# Fitting a nanobody to a plant SOUL heme-binding protein

How do you grip a surface that is oily and polar at once? Our site, on a SOUL heme-binding protein from vascular plants, mixed aromatic rings and prolines with arginines and exposed backbone. A binder had to cover the nonpolar parts without stranding the groups that needed hydrogen bonds.

Here was the target: MGMVLGKISVETPKYELVRKEDGFEVRDYAPRIIAEVSYDPAEMRSGRDGGFSILADYIGALGKPKNEPAQKIAMTAPVITKQSSSGGAIANAPVIESKSDGRVTMQFVLPSGLTMESIPRPMDERVRVIPLPQQKFGVLGFTGVAGDDLVKNKVELLRKNLAAAGYQVAGDYILARYNPPWTPGFLRTNEVMLPLE

And here was the starting nanobody: QVQLQESGGGLVQAGGSLRLSCAASGRTSSLDFTGWFRQAPGKEREFVTAIGWKIDIANYADSVKGRFTISRDNAKNTAYLQMNSLKPEDTAVYYCAGGRIDEDTGGGEYDYWGQGTQVTVSS

Predicted starting complex, target first:
Amino acid sequence: MGMVLGKISVETPKYELVRKEDGFEVRDYAPRIIAEVSYDPAEMRSGRDGGFSILADYIGALGKPKNEPAQKIAMTAPVITKQSSSGGAIANAPVIESKSDGRVTMQFVLPSGLTMESIPRPMDERVRVIPLPQQKFGVLGFTGVAGDDLVKNKVELLRKNLAAAGYQVAGDYILARYNPPWTPGFLRTNEVMLPLE
Amino acid sequence: QVQLQESGGGLVQAGGSLRLSCAASGRTSSLDFTGWFRQAPGKEREFVTAIGWKIDIANYADSVKGRFTISRDNAKNTAYLQMNSLKPEDTAVYYCAGGRIDEDTGGGEYDYWGQGTQVTVSS
């Protein structure tokens, strides 16, 4: 029997590997449920009233869960962030102005054993619980601190690789961070993901 | 603003055990997580383990998995590193460190550091 190392193992979203290449993968993610919050970081408030703490309170990771009926929800990986793009969601809009309004959406993927019927209601109105459908993504993994410049470079590389392989990107990228906040940068596992089709 | 003080270092024979403590004081409300780093002579400082103060999830460097265990006692504002099955290559100065979770990313930086405690493992 291999050694039990004292490391806490958490659930990750299920997918089927469609294709693996040098420099990217294509994954078909199963339906899943997320809890999310969206906010403008420029309107930061003092204390623990930011995206991570709001979601952590909902699942009960910081103490008494902020949900009804009160229920602790296991934490999973990854923590997902997205930045709003003004033009990505509207197919019939005129020329889409590329503007970053600075809003950030953070998502926790909820454990696969929960259903929309069994998931407790958020007490904080900023938290939304959303079922996500099956979705293919192009995925590119990388280590290090996922700062804006590094993420931008990885997204552009992923776009190029997907286009060369004949895939069409269907929306804005997401950033997935798999490690607890206290993991040093060079030990971190990050992925940029682009929805396909 | 947050002060971290290590204790419990010393000399131990290979195969032995040692327990380090890291006492936190000051504005401990600014401390979301605490961990341990170590630095052997002539080497770069390396991550050993860390844990959240409220979020009970720890991670470990591969070199110490199964031998070292991090824990904390919130009432005493103290984190502990239990080191078992010690090897000569575990000889280093051990530093307690901690930081605050970045609300926008869910990441973190180590902003607070102790002064270090020497652990020497003899063969």

Every structure and binding effect I describe was predicted by computer, and none was measured at the bench. Residues are numbered sequentially along each chain, without an antibody scheme. Each design was compared with the baseline, the best design up to that point.

## Gly108→Leu

We began in the binder's CDR3 loop with Gly108→Leu. The glycine's backbone hydrogen-bonded to the target's Pro181 and Arg188. When this mutation was modeled, the complex was severely destabilized. No reliable binding pose emerged, so I can only suggest that the loop needed glycine's small size or unusual backbone freedom.

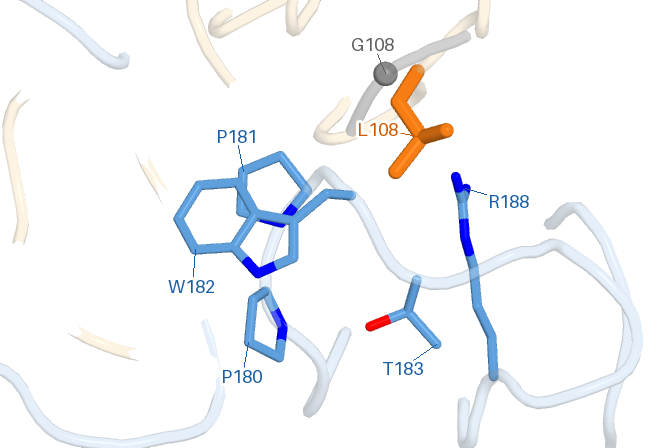
Gly108→Leu laid onto the baseline pose, with the old residue in gray, the new in orange, and target Pro181, Trp182 and Arg188 in blue. Here and below, any dashes link polar atoms that lie close in one sampled model; the discussion ignores those that don't recur across predictions.

## Phe33→Leu

In CDR1, leucine replaced Phe33, whose ring rested against the target's Trp182. The computed call on Phe33→Leu was much worse. The nanobody could not be placed with confidence. Leucine kept the hydrophobic character, but probably could not reproduce the fit of the flat phenyl ring.

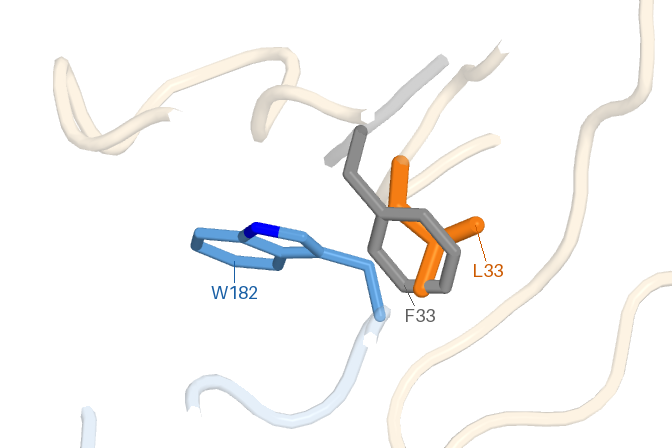
Phe33→Leu beside target Trp182.

## Ala50→Ile

The binder's Ala50, in CDR2, touched that same target tryptophan. Here was the call for Ala50→Ile: predicted binding was sharply down. There was no trustworthy pose to inspect, but a space suited to a methyl group may have been too tight for a branched side chain.

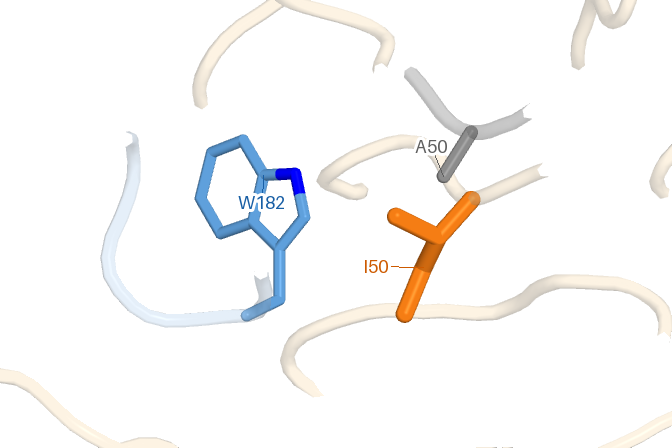
Ala50→Ile beside target Trp182.

## Ile101→Phe

Ile101→Phe put a ring in CDR3, where isoleucine lay against the target's Phe52 and Pro181. The modeled complex was greatly destabilized, and its arrangement became uncertain. An aromatic neighbor does not guarantee stacking, and the longer, rigid side chain presumably did not fit.

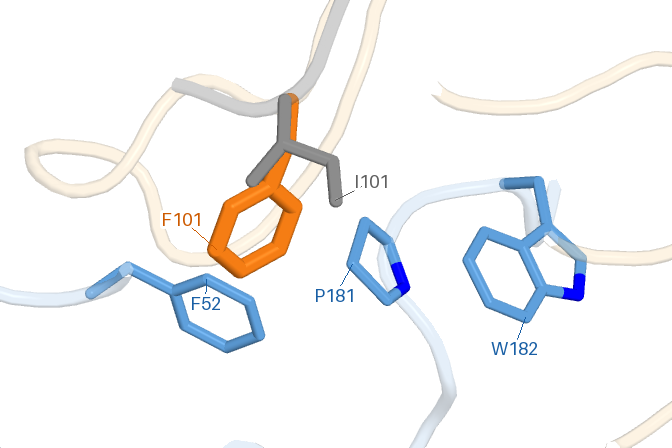
Ile101→Phe laid onto the baseline pose, with target Phe52, Pro181 and Trp182.

## Thr105→Pro

Farther along CDR3, Thr105 leaned on the target's Arg177. For Thr105→Pro, the predicted call was worse. The pose shifted, leaving proline just grazing target Val145, Ala146 and Gly147. The binder's Ile101 and Glu103 lost contacts with target Phe52, and its Ile57 lost a hydrogen bond to target Trp182. Proline's constrained backbone may have bent the loop away from the fit that threonine allowed.

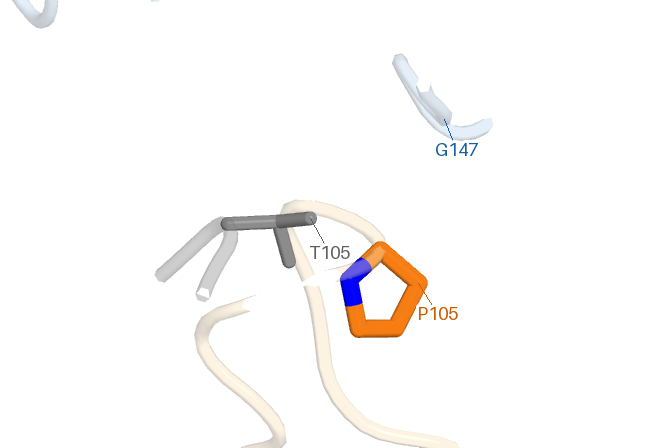
Thr105→Pro near target Gly147, with the old binder laid onto the new pose.

## Ala58→Trp

In CDR2, Ala58 only brushed the target's Lys7 and Trp182. The call for Ala58→Trp was that expected binding went down. The tryptophan packed against target Lys7 and made a backbone hydrogen bond with target Gly6. Next door, the binder's Ile57 gained packing on target Trp182 but lost its hydrogen bond there. Perhaps the new contacts did not repay that disturbance.

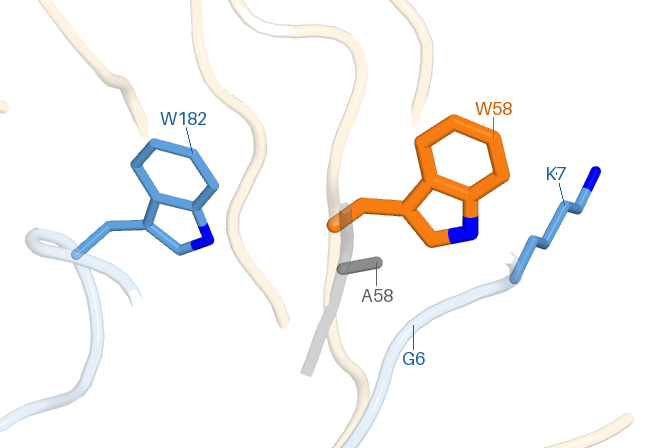
Ala58→Trp with target Gly6, Lys7 and Trp182.

## Gly106→Ser

Gly106→Ser added a small polar side chain to CDR3, where glycine lightly touched the target's Phe52, Met106 and Pro181. Once modeled, it destabilized the complex. The serine's backbone bonded to target Arg188, but the pose moved. The binder's Ile101 came off target Phe52, and its Glu103 lost hydrogen bonds to the target backbone at Phe52 and Ser53. Glycine probably permitted a turn that kept those contacts aligned.

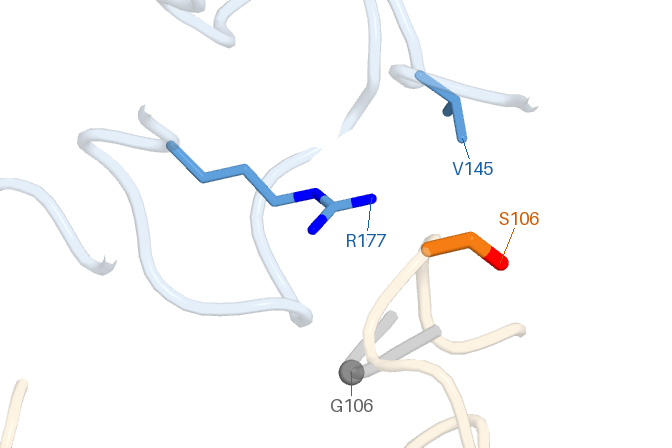
Gly106→Ser near target Val145 and Arg177, with the old binder laid onto the new pose.

## Phe33→Trp

We returned to the binder's Phe33, the ring against target Trp182. For Phe33→Trp, the computed call was far worse, with no dependable pose. Since a smaller and a larger replacement both fared badly, I infer that this spot favored phenylalanine's particular shape.

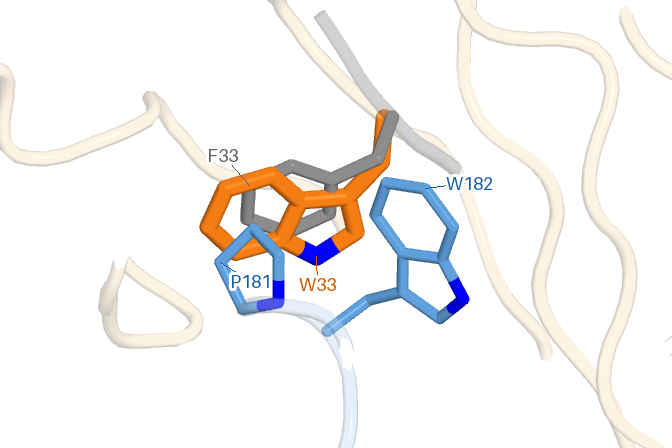
Phe33→Trp with target Pro181 and Trp182.

## Ile57→Ala

In CDR2, Ile57 hydrogen-bonded through its backbone to the target's Trp182. Here was the call for Ile57→Ala: predicted binding was up. Alanine packed against target Met1 and Trp182, although the hydrogen bond disappeared and the binder's Phe47 lost contact with target Leu187. The smaller side chain may have let CDR2 settle more comfortably. This design became the baseline.

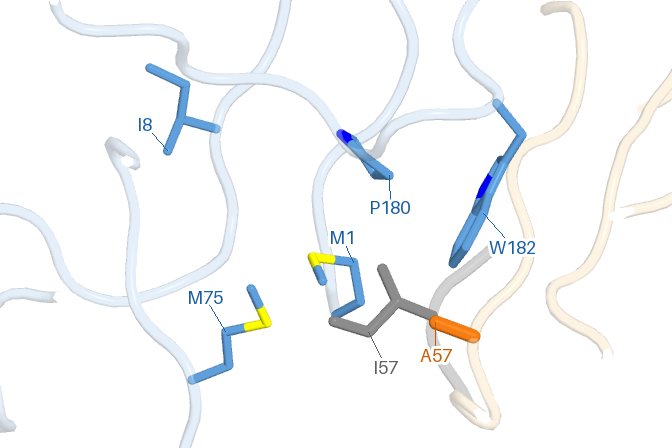
Ile57→Ala with target Met1, Ile8, Met75, Pro180 and Trp182.

## Ile51→Leu

Ile51→Leu changed a CDR2 residue that had no lasting contact with the target. When it was modeled, the complex was essentially unaffected. Leucine made no steady contact either, which likely explains the indifference. The baseline kept its isoleucine.

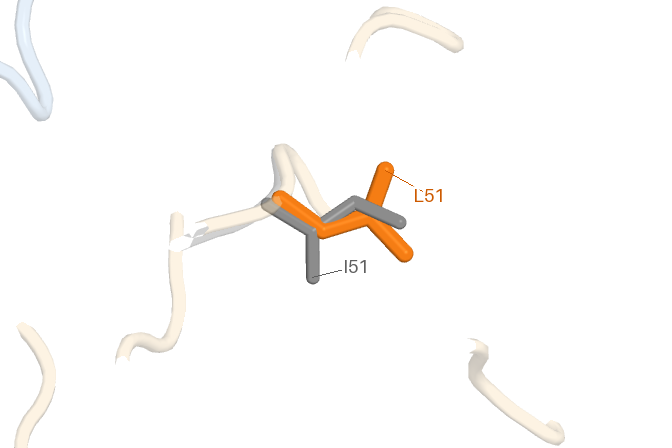
Ile51→Leu, with no target residue near enough to be drawn.

## Asn59→Ile

In the baseline, the binder's Asn59, also in CDR2, hydrogen-bonded to the backbone of target Met3, and both bonded to and packed against target Trp182. The computed call on Asn59→Ile was better.

Isoleucine lay across target Pro180, Trp182 and Thr183. The binder's Ala57 exchanged its packing on that tryptophan for a backbone hydrogen bond, while its Gly108 lost the bond to target Pro181. Covering nonpolar surface was plausibly worth more than asparagine's hydrogen bonds, for which water competes. The baseline now carried both Ile57→Ala and Asn59→Ile.

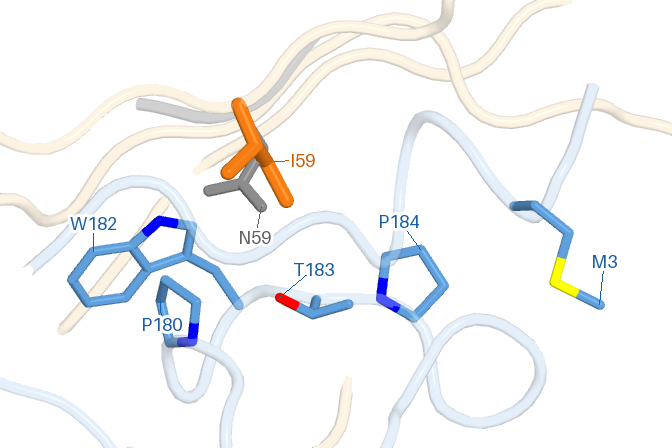
Asn59→Ile with target Met3, Pro180, Trp182 and Thr183.

## Glu103→Leu

Now consider Glu103 in CDR3. Its backbone bonded to the target's Tyr39, Gly51 and Phe52, while its side chain bonded to the backbone of target Phe52 and Ser53, and to that serine's hydroxyl. The call for Glu103→Leu was that predicted binding fell steeply.

Leucine merely rested on target Arg48. The binder's Ile55, Arg100 and Asp104 also lost contacts with target Ala61, Gly47 and Tyr39, respectively. The carboxylate had probably capped exposed amide groups at the start of a target helix, something a hydrocarbon cannot do.

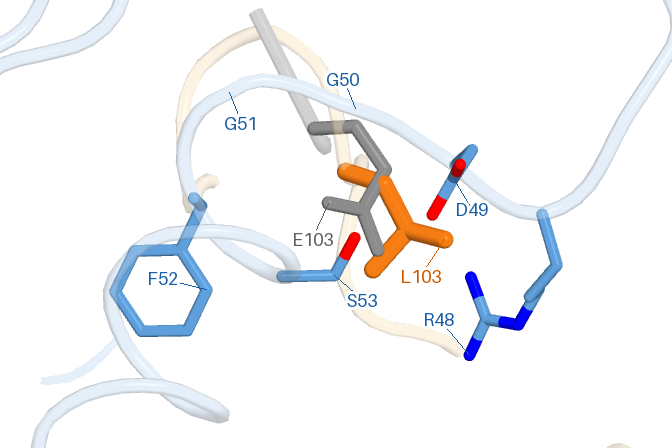
Glu103→Leu beside the target stretch from Arg48 to Ser53.

## Thr105→Ser

Thr105→Ser removed a methyl group from a binder residue that now touched target Arg177 through both packing and a backbone hydrogen bond. In the model, the complex was destabilized. Serine kept the bond but lost the packing. The binder's Glu103 also lost its bond to target Gly51, and its Asp104 stopped packing against target Tyr39. Proline had forfeited the arginine packing too, suggesting that threonine's shape helped seat the loop.

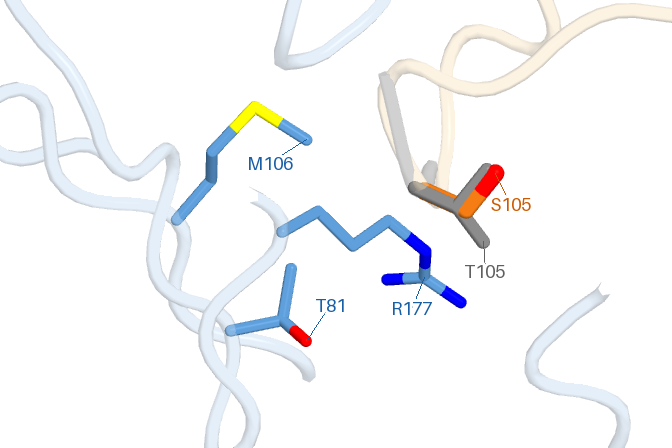
Thr105→Ser with target Thr81, Met106 and Arg177.

## Lys54→Ile

Back in CDR2, Lys54 lay against the target's Leu62. For Lys54→Ile, the predicted call was worse. Isoleucine touched the same leucine, so the contacts did not explain the result.

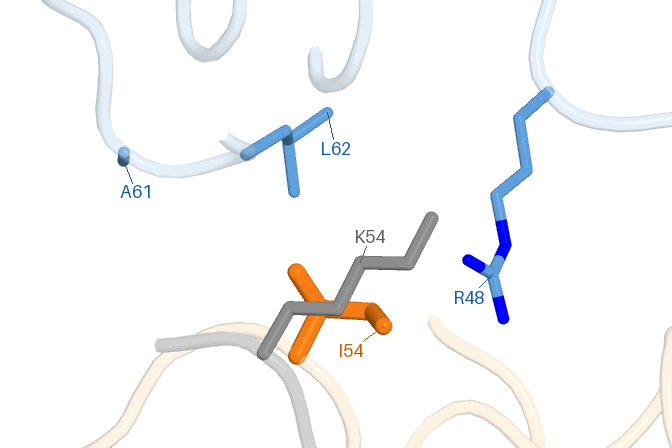
Lys54→Ile with target Arg48, Ala61 and Leu62.

## Gly107→Met

In CDR3, Gly107 made only glancing contact with the target's Pro181 and Arg188. Here was the call for Gly107→Met: computed binding was up.

Methionine nestled against target Arg177, Asn179, Pro181 and Arg188. The binder's Gly108 regained its bond to target Pro181, its Glu109 formed a salt bridge with target Arg188, and its Tyr110 reached target Pro184, although its Glu103 lost the bond to target Gly51. The flexible side chain probably filled vacant space and steadied the loop. This mutation was kept.

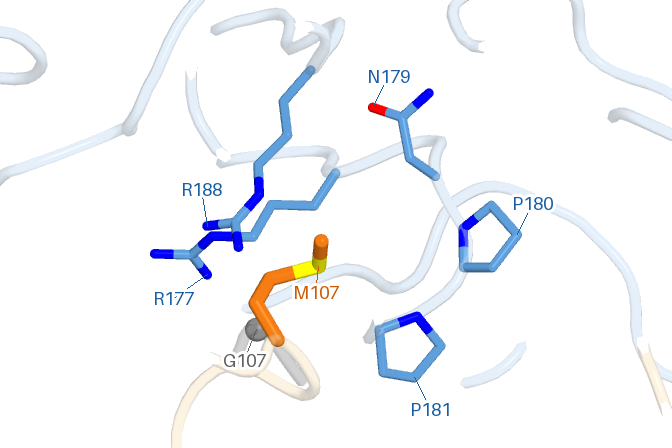
Gly107→Met with target Arg177, Asn179, Pro181 and Arg188.

## Ile57→Ala, Asn59→Ile and Gly107→Met together

The best design combined these mutations. It was predicted to bind far better than the starting nanobody, and its interface was modeled with confidence.

Here was its sequence: QVQLQESGGGLVQAGGSLRLSCAASGRTSSLDFTGWFRQAPGKEREFVTAIGWKIDAAIYADSVKGRFTISRDNAKNTAYLQMNSLKPEDTAVYYCAGGRIDEDTGMGEYDYWGQGTQVTVSS

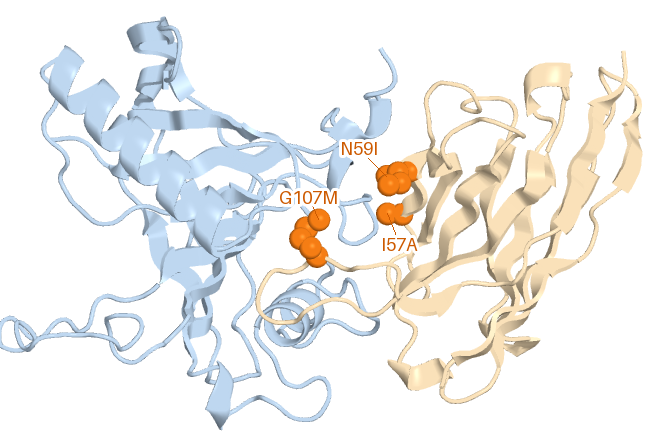
The whole final complex, with the target in pale blue, the binder in pale orange, and the side chains of Ala57, Ile59 and Met107 as orange spheres.

So what did this target want? The predictions favored a close wrap around its loop from Pro180 to Pro184, especially Trp182. On the binder, that meant phenylalanine at 33, small alanines at 50 and 57, and a branched hydrophobic side chain at 59. The binder's Ile55 and Tyr110 also touched the tryptophan, but were never varied.

In CDR3, the predictions favored isoleucine at 101 against target Phe52, glutamate at 103 for the helix backbone, threonine at 105 against target Arg177, and a long, flexible methionine at 107, flanked by glycines at 106 and 108.

They disfavored resizing the binder's Phe33, adding bulk at 50, 58 or 101, replacing those flanking glycines or Thr105, and trading Glu103 or Lys54 for a hydrocarbon. Added hydrophobic surface was predicted to help only at particular spots, apparently where there was room for it and the surrounding hydrogen bonds largely survived.